# Minibinder variants against a Streptomyces putative DNA-binding protein

The target is a putative DNA-binding protein from *Streptomyces*.

Target sequence: MYVQIAEHIADQIRAGSLPVGARLASEPDLAAHYGVGINTLRRAIRELRERGVADTVPAKGTYVIAMPESSTGG

Starting minibinder: GPPSPVEYAVDDLVDIDEDRSLSRAEQRRQARKIVRILERALRAGARRRLRRYLRRKGPEKARKFRRAFRKYRRLLQ

Folding the sequences together gives this model.
Amino acid sequence: MYVQIAEHIADQIRAGSLPVGARLASEPDLAAHYGVGINTLRRAIRELRERGVADTVPAKGTYVIAMPESSTGG
Amino acid sequence: GPPSPVEYAVDDLVDIDEDRSLSRAEQRRQARKIVRILERALRAGARRRLRRYLRRKGPEKARKFRRAFRKYRRLLQ
Repeated sequence: MYVQIAEHIADQIRAGSLPVGARLASEPDLAAHYGVGINTLRRAIRELRERGVADTVPAKGTYVIAMPESSTGG
Repeated sequence: GPPSPVEYAVDDLVDIDEDRSLSRAEQRRQARKIVRILERALRAGARRRLRRYLRRKGPEKARKFRRAFRKYRRLLQ
């Protein structure tokens, strides 16, 4: 589940609906949007951070910092 | 609503710079992340959006942002 959520967010970044520099919606709002628990969503966000696509600023939120690689195998 | 490029980053940078509850070291750590995010957004073509946003917010916000951006950008160099 969390891998699929991470790829859905990455697809939005690739499509330009989440441009580099955008701040993502809050973790609770994203969890509600995807219909998952907060821990599943946090794992999806961690996946994006580990890939260098997102970065979290304490107390401010998670920002898009790079275009994701193509989906062919990270 | 959908996230706007750069607008949150501009506001967050000014808030961090003015946040008296943060130590100077914590201000630098958070602000460095925001400056890197803004530099990446500018390389990705966000310069017109940044200028438009600062114009909309007025000269006081623009001065605060530019002062903070220059201050923390120097610390990255």

The structures here are computed models, and every verdict on binding comes from scoring a predicted interface, not from a measurement.

## Isoleucine 34 to methionine

The first variant carried the mutation isoleucine 34 to methionine, and its predicted affinity fell far below that of the starting design, which remained the working design. Ile34 sat in the binder's helix 2, packed on the target's Val57 and Tyr63. With Met34 the model did not settle on a reliable binding arrangement, so its new contacts could not be read. Both side chains are nonpolar, and the contacts do not explain so large a drop.

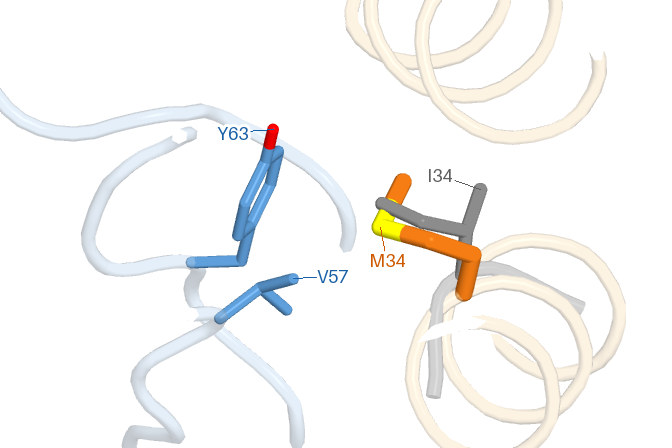
Isoleucine 34 to methionine near the target's Val57 and Tyr63, with the old side chain in gray, the new one in orange and the target's residues in blue. Throughout, dashed lines are the polar contacts of just the one model drawn; the text goes by what most predictions agree on, which may be fewer bonds.

## Aspartate 12 to leucine

Replacing aspartate 12 with leucine was strongly disfavored by the calculation, and the working design was kept. Asp12, in helix 1, formed a salt bridge with the target's Arg23, packed on Lys60 and hydrogen-bonded to Tyr63. No dependable pose came out for the variant. Leucine has neither charge nor polar side-chain atoms, so the likely reason is that it could not replace the salt bridge or the hydrogen bond.

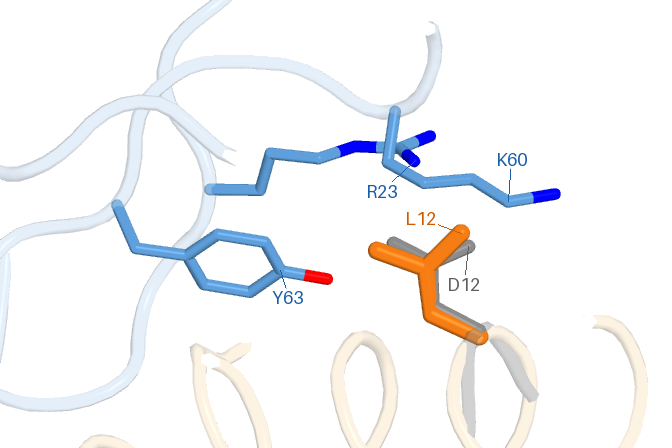
Aspartate 12 to leucine, with the variant laid onto the earlier design's pose, near the target's Arg23, Lys60 and Tyr63.

## Aspartate 12 to asparagine

The same helix 1 position was then changed from aspartate 12 to asparagine. This variant scored far below the working design, which was again retained. Asparagine is close to aspartate in size and is still polar, but it is neutral. The prediction gave no trustworthy placement for it. The loss probably reflects the missing negative charge opposite the target's Arg23, since asparagine cannot form a salt bridge.

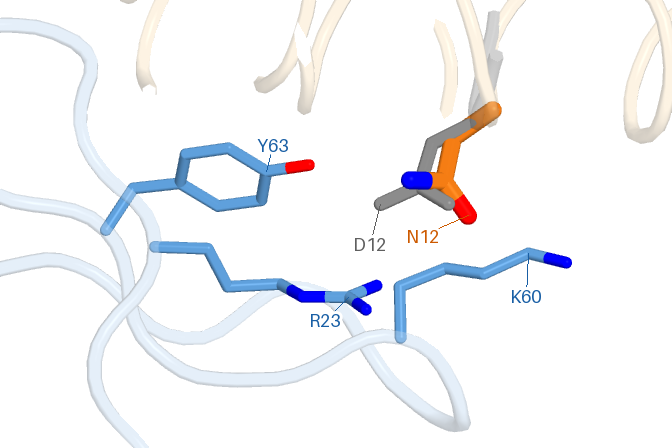
Aspartate 12 to asparagine, with the variant laid onto the earlier design's pose, near the target's Arg23, Lys60 and Tyr63.

## Arginine 40 to methionine, with alanine 44 to leucine

This variant combined arginine 40 to methionine with alanine 44 to leucine, both in helix 2. It underperformed the working design in silico by a plain margin and was not carried forward. Arg40 had packed on the target's Ile65, while Ala44 made only slight contact with Val20. The modelled complex was too uncertain to show what the new side chains did. Methionine lacks arginine's charge and leucine is bulkier than alanine; either change may have hurt, and the pair does not separate them.

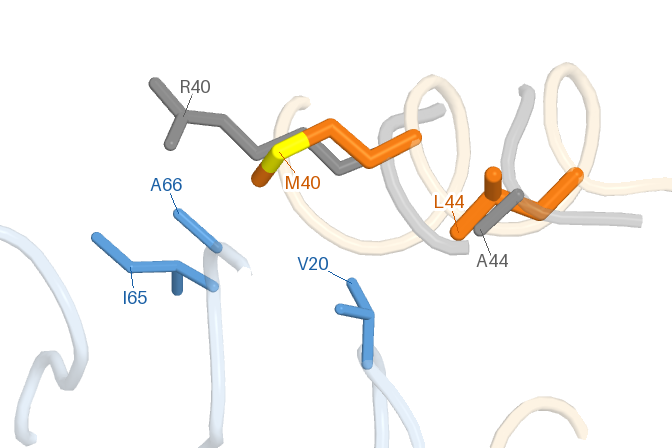
Arginine 40 to methionine and alanine 44 to leucine near the target's Val20, Ile65 and Ala66.

## Serine 4 to alanine, with tyrosine 8 to asparagine

Here serine 4 became alanine in the N-terminal loop and tyrosine 8 became asparagine in helix 1. Predicted affinity rose by a large margin, and the double mutant became the working design. The listed contacts hardly moved: residue 4 still brushed the target's Ala22, and residue 8 still packed on Arg23 and Tyr63, with its backbone hydrogen-bonded to Tyr63. The contacts therefore do not account for the gain, nor do they show which mutation mattered.

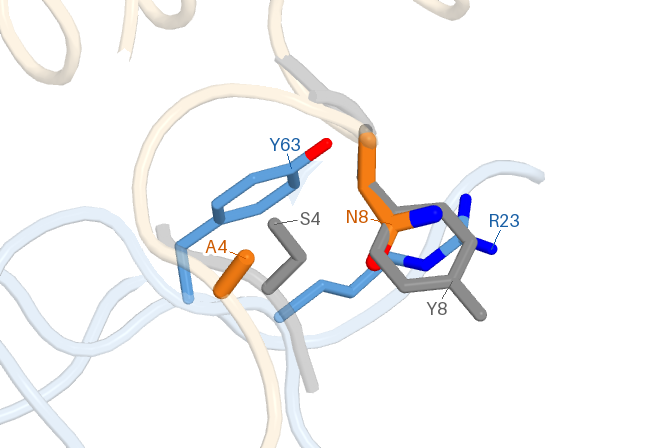
Tyrosine 8 to asparagine and serine 4 to alanine near the target's Arg23 and Tyr63.

## Lysine 33 to leucine, with isoleucine 34 to tryptophan

Two neighbors in helix 2 changed together, lysine 33 to leucine and isoleucine 34 to tryptophan. The calculation disfavored the pair heavily, so the working design stood. Lys33 had formed a salt bridge with the target's Asp55, packed on Asp55 and Val57, and hydrogen-bonded to the backbone of Thr56. Ile34 had packed on Val57 and Tyr63. The variant's pose was unreliable. Leucine's lack of charge is a plausible contributor, but the much larger tryptophan could be one too.

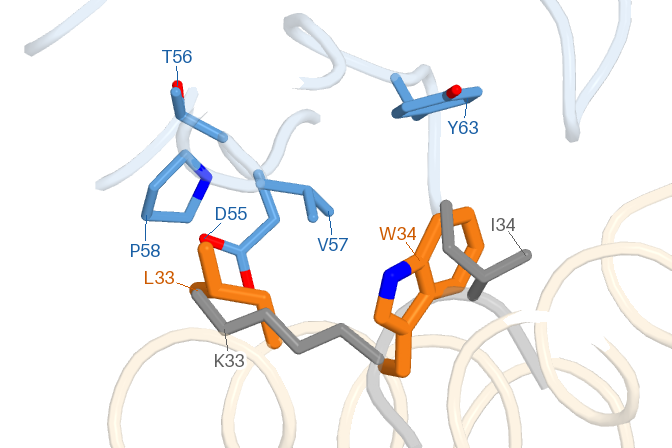
Lysine 33 to leucine and isoleucine 34 to tryptophan near the target's Asp55, Thr56, Val57, Pro58 and Tyr63.

## Alanine 9 to proline

Mutating alanine 9 to proline in helix 1 sent predicted affinity sharply down, and the mutation was dropped. Ala9 had packed on the target's Tyr63 and hydrogen-bonded to it through its own backbone. The proline variant gave no well-defined interface. Proline's ring restricts the backbone and often disturbs helices, which may have upset this contact.

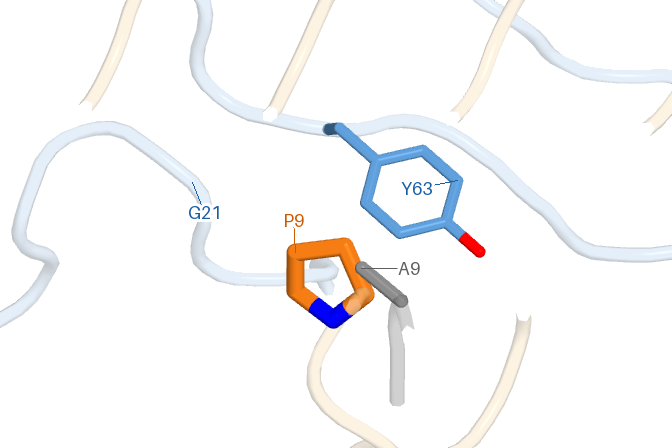
Alanine 9 to proline near the target's Gly21 and Tyr63.

## Alanine 41 to leucine

With alanine 41 changed to leucine in helix 2, the variant scored far below the working design, which stayed in place. Ala41 had lightly touched the target's Val20 and Gly21; Leu41 packed on Gly21. Pro5 also gained packing on Gly21 and Ala22. Against that, Pro3 lost its packing on Leu18, and the backbones of Asn8 and Ala9 lost their hydrogen bonds to Tyr63. The larger side chain may have gained its own contact at the expense of others.

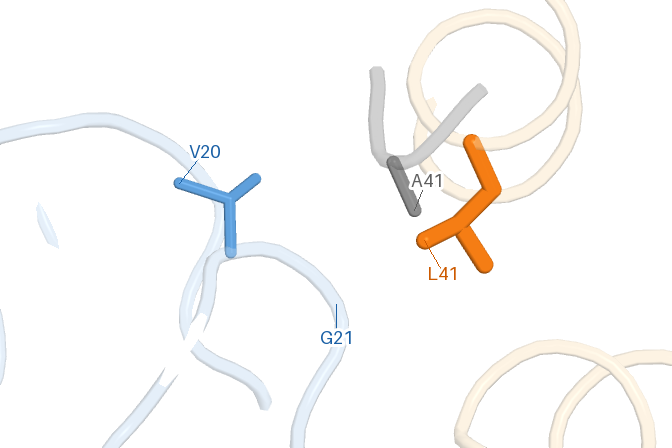
Alanine 41 to leucine near the target's Val20 and Gly21.

## Valine 6 to leucine

The mutation valine 6 to leucine, at the start of helix 1, underperformed in silico, clearly though not drastically, and was left out. Val6 had grazed the target's Gly21, whereas Leu6 held no steady contact with the target. Pro3 also stopped packing on Leu18. Leucine is just as nonpolar but larger, so a poorer fit is a reasonable guess.

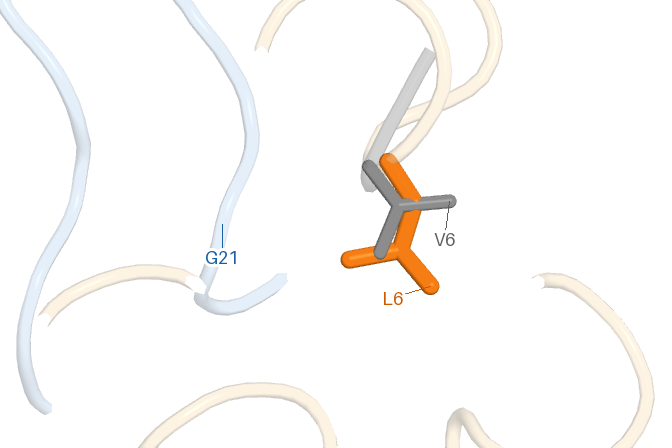
Valine 6 to leucine near the target's Gly21.

## Aspartate 15 to leucine, with lysine 33 to leucine

This variant placed leucine at two charged positions, aspartate 15 in helix 1 and lysine 33 in helix 2. Predicted affinity fell a long way, and the working design was unchanged. Asp15 had formed a salt bridge with the target's Lys60, and Lys33 had formed one with Asp55. No firm pose was predicted. Leucine can form neither salt bridge, which probably contributed, but the shares of the two mutations remain unknown.

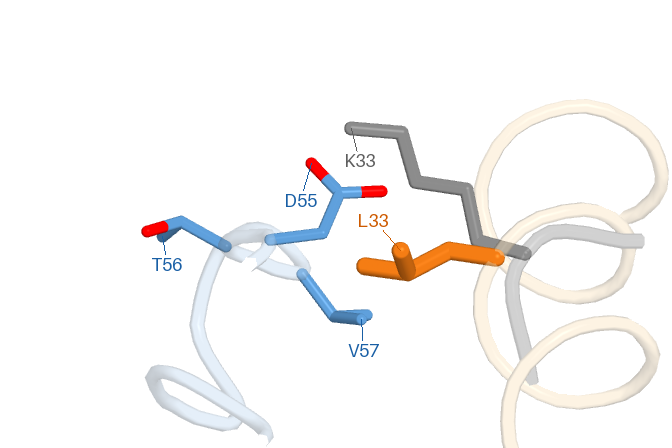
Lysine 33 to leucine, with the variant laid onto the earlier design's pose, near the target's Asp55, Thr56 and Val57.

## Valine 6 to threonine

Valine 6 to threonine was strongly disfavored by the calculation, leaving the working design as it was. The binder adopted a different pose, in which Thr6 made a slight contact with the target's Arg23 instead of Gly21. Threonine is similar in size to valine but more polar, so the loss of nonpolar character may have mattered.

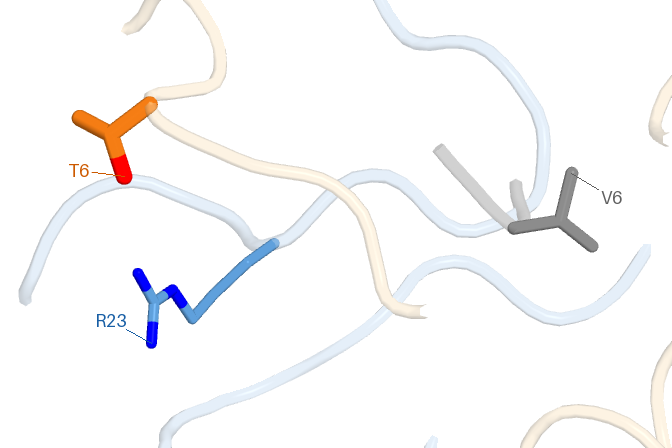
Valine 6 to threonine, with the old binder laid onto the new pose, near the target's Arg23.

## Alanine 4 to lysine

Alanine 4 to lysine, in the N-terminal loop, left predicted affinity essentially level, and the working design kept its alanine. Both side chains made only a slight contact with the target's Ala22. The added length and positive charge found no new partner, which fits the flat result.

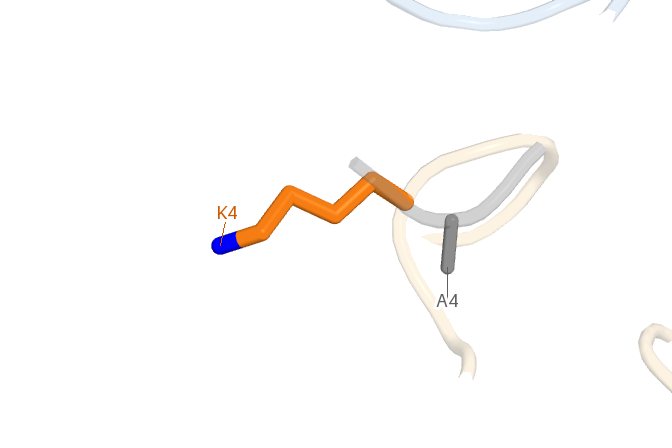
Alanine 4 to lysine, with no target residue close enough to be drawn.

## Lysine 33 to arginine, with alanine 41 to glutamine

Lysine 33 to arginine and alanine 41 to glutamine were combined in helix 2. The variant fell far short of the working design in silico and was set aside. Lys33 had bridged to the target's Asp55 and hydrogen-bonded to the backbone of Thr56, while Ala41 only skimmed Val20 and Gly21. The new interface could not be modelled with confidence. Arginine keeps the positive charge, so charge loss cannot be the reason; both new side chains are larger, and either may have fitted badly.

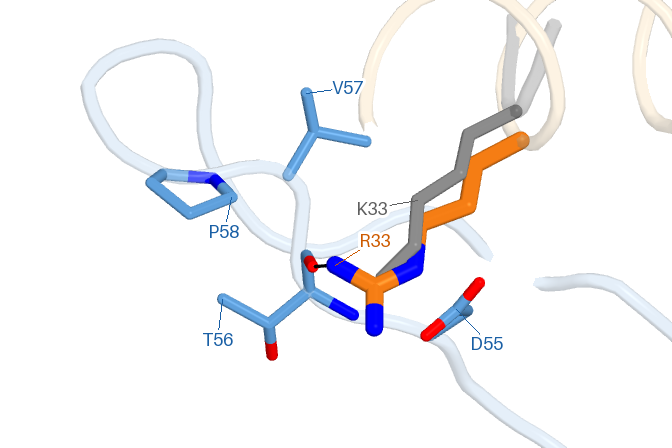
Lysine 33 to arginine near the target's Asp55, Thr56, Val57 and Pro58.

## Isoleucine 34 to methionine, with Ala4 and Asn8 present

Isoleucine 34 to methionine was tested again, now in the design carrying Ala4 and Asn8. This time it scored above the working design, a plain improvement, and took its place. Met34 kept the packing on the target's Val57 and Tyr63. Elsewhere, the backbone of Gly1 gained hydrogen bonds to Ser26 and Asp29, while packing was lost by Pro3 on Leu18, Pro5 on Pro19 and Asn8 on Arg23. The new bonds at the N-terminus may have helped. The opposite result in the starting design suggests that the effect depends on the surrounding sequence.

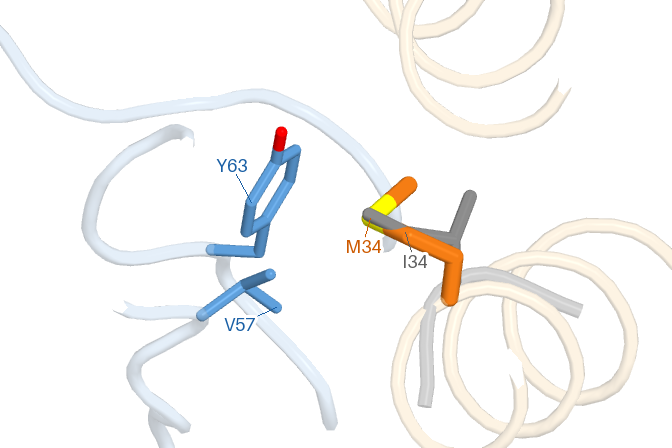
Isoleucine 34 to methionine near the target's Val57 and Tyr63.

## Aspartate 15 to valine, with isoleucine 16 to valine

Two adjacent helix 1 residues, aspartate 15 and isoleucine 16, both became valine. The variant's predicted affinity was far lower, and the working design was retained. Asp15 had packed on the target's Lys60 and formed a salt bridge with it; Ile16 had packed on the same lysine. No settled pose emerged. Valine's lack of charge would remove the salt bridge, a probable factor, though the smaller side chain at position 16 may also have counted.

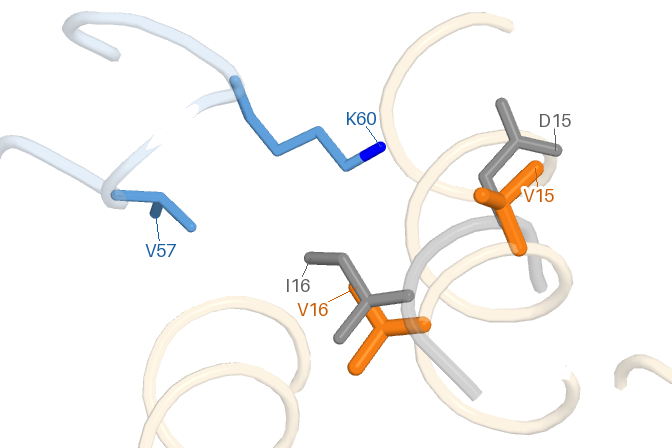
Isoleucine 16 to valine and aspartate 15 to valine near the target's Val57 and Lys60.

## Lysine 33 to arginine, with arginine 40 to alanine

The last variant joined lysine 33 to arginine with arginine 40 to alanine in helix 2. It scored far below the working design and was rejected. Arg33 kept the salt bridge with the target's Asp55 but lost the packing on Asp55 and Val57 and the hydrogen bond to the backbone of Thr56. Ala40 lost the hydrogen bond that Arg40 had made to the backbone of Ile65, leaving only light contact with Val20 and Ile65. Gly1's hydrogen bonds to Ser26 and Asp29 also disappeared. Alanine is too short and nonpolar to stand in for arginine, but the drop cannot be assigned to one mutation.

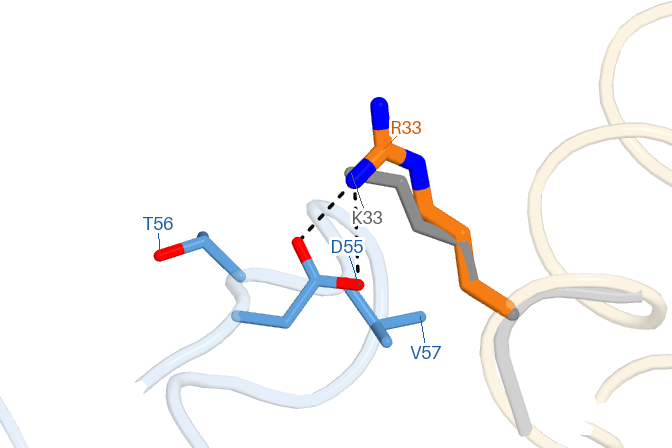
Lysine 33 to arginine near the target's Asp55, Thr56 and Val57.

## The best design

The best design carried serine 4 to alanine, tyrosine 8 to asparagine and isoleucine 34 to methionine. Its predicted affinity was far above that of the starting design.

Final minibinder: GPPAPVENAVDDLVDIDEDRSLSRAEQRRQARKMVRILERALRAGARRRLRRYLRRKGPEKARKFRRAFRKYRRLLQ

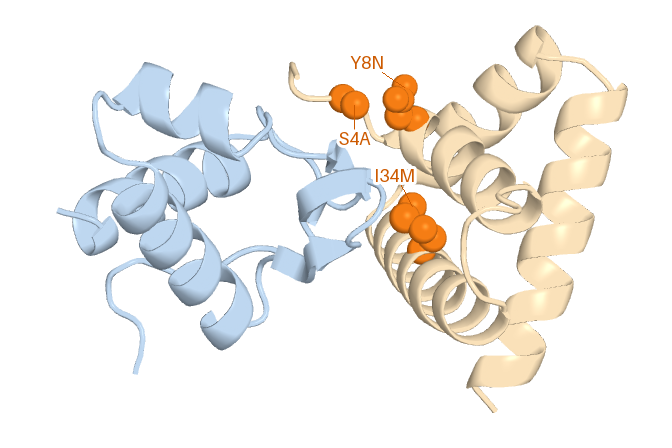
The whole final complex, with the target in pale blue, the binder in pale orange and the side chains that differ from the start as orange spheres.

## What this target wants from a binder

The predictions favored a binder that matched the target's charges. Asp12 faced Arg23, and both neutral replacements failed badly, so a negative charge there is the best-supported lesson. Asp15 paired with Lys60 and should probably stay acidic, although it was only tested alongside other mutations.

On helix 2, Lys33 paired with Asp55 and also reached the backbone of Thr56. Leucine and arginine both appeared in poor variants, which suggests that positive charge alone is not enough, but a second mutation was always present. Arg40, which bonded to the backbone of Ile65, is also best kept, with the same caution.

Between these charges, the interface called for nonpolar side chains. Ile16 packed on Lys60, Ile37 on Tyr63, and residue 34 on Val57 and Tyr63. Methionine at 34 was favored only with Ala4 and Asn8 present, so it should be retested whenever the background changes. Val6 suited its place near Pro19 and Gly21 better than leucine or threonine did.

The predictions advise against proline at position 9 and leucine at position 41, where small alanines fitted close to the target. Position 4 tolerated either alanine or lysine. Asparagine at position 8 came in with Ala4, so its own contribution remains open.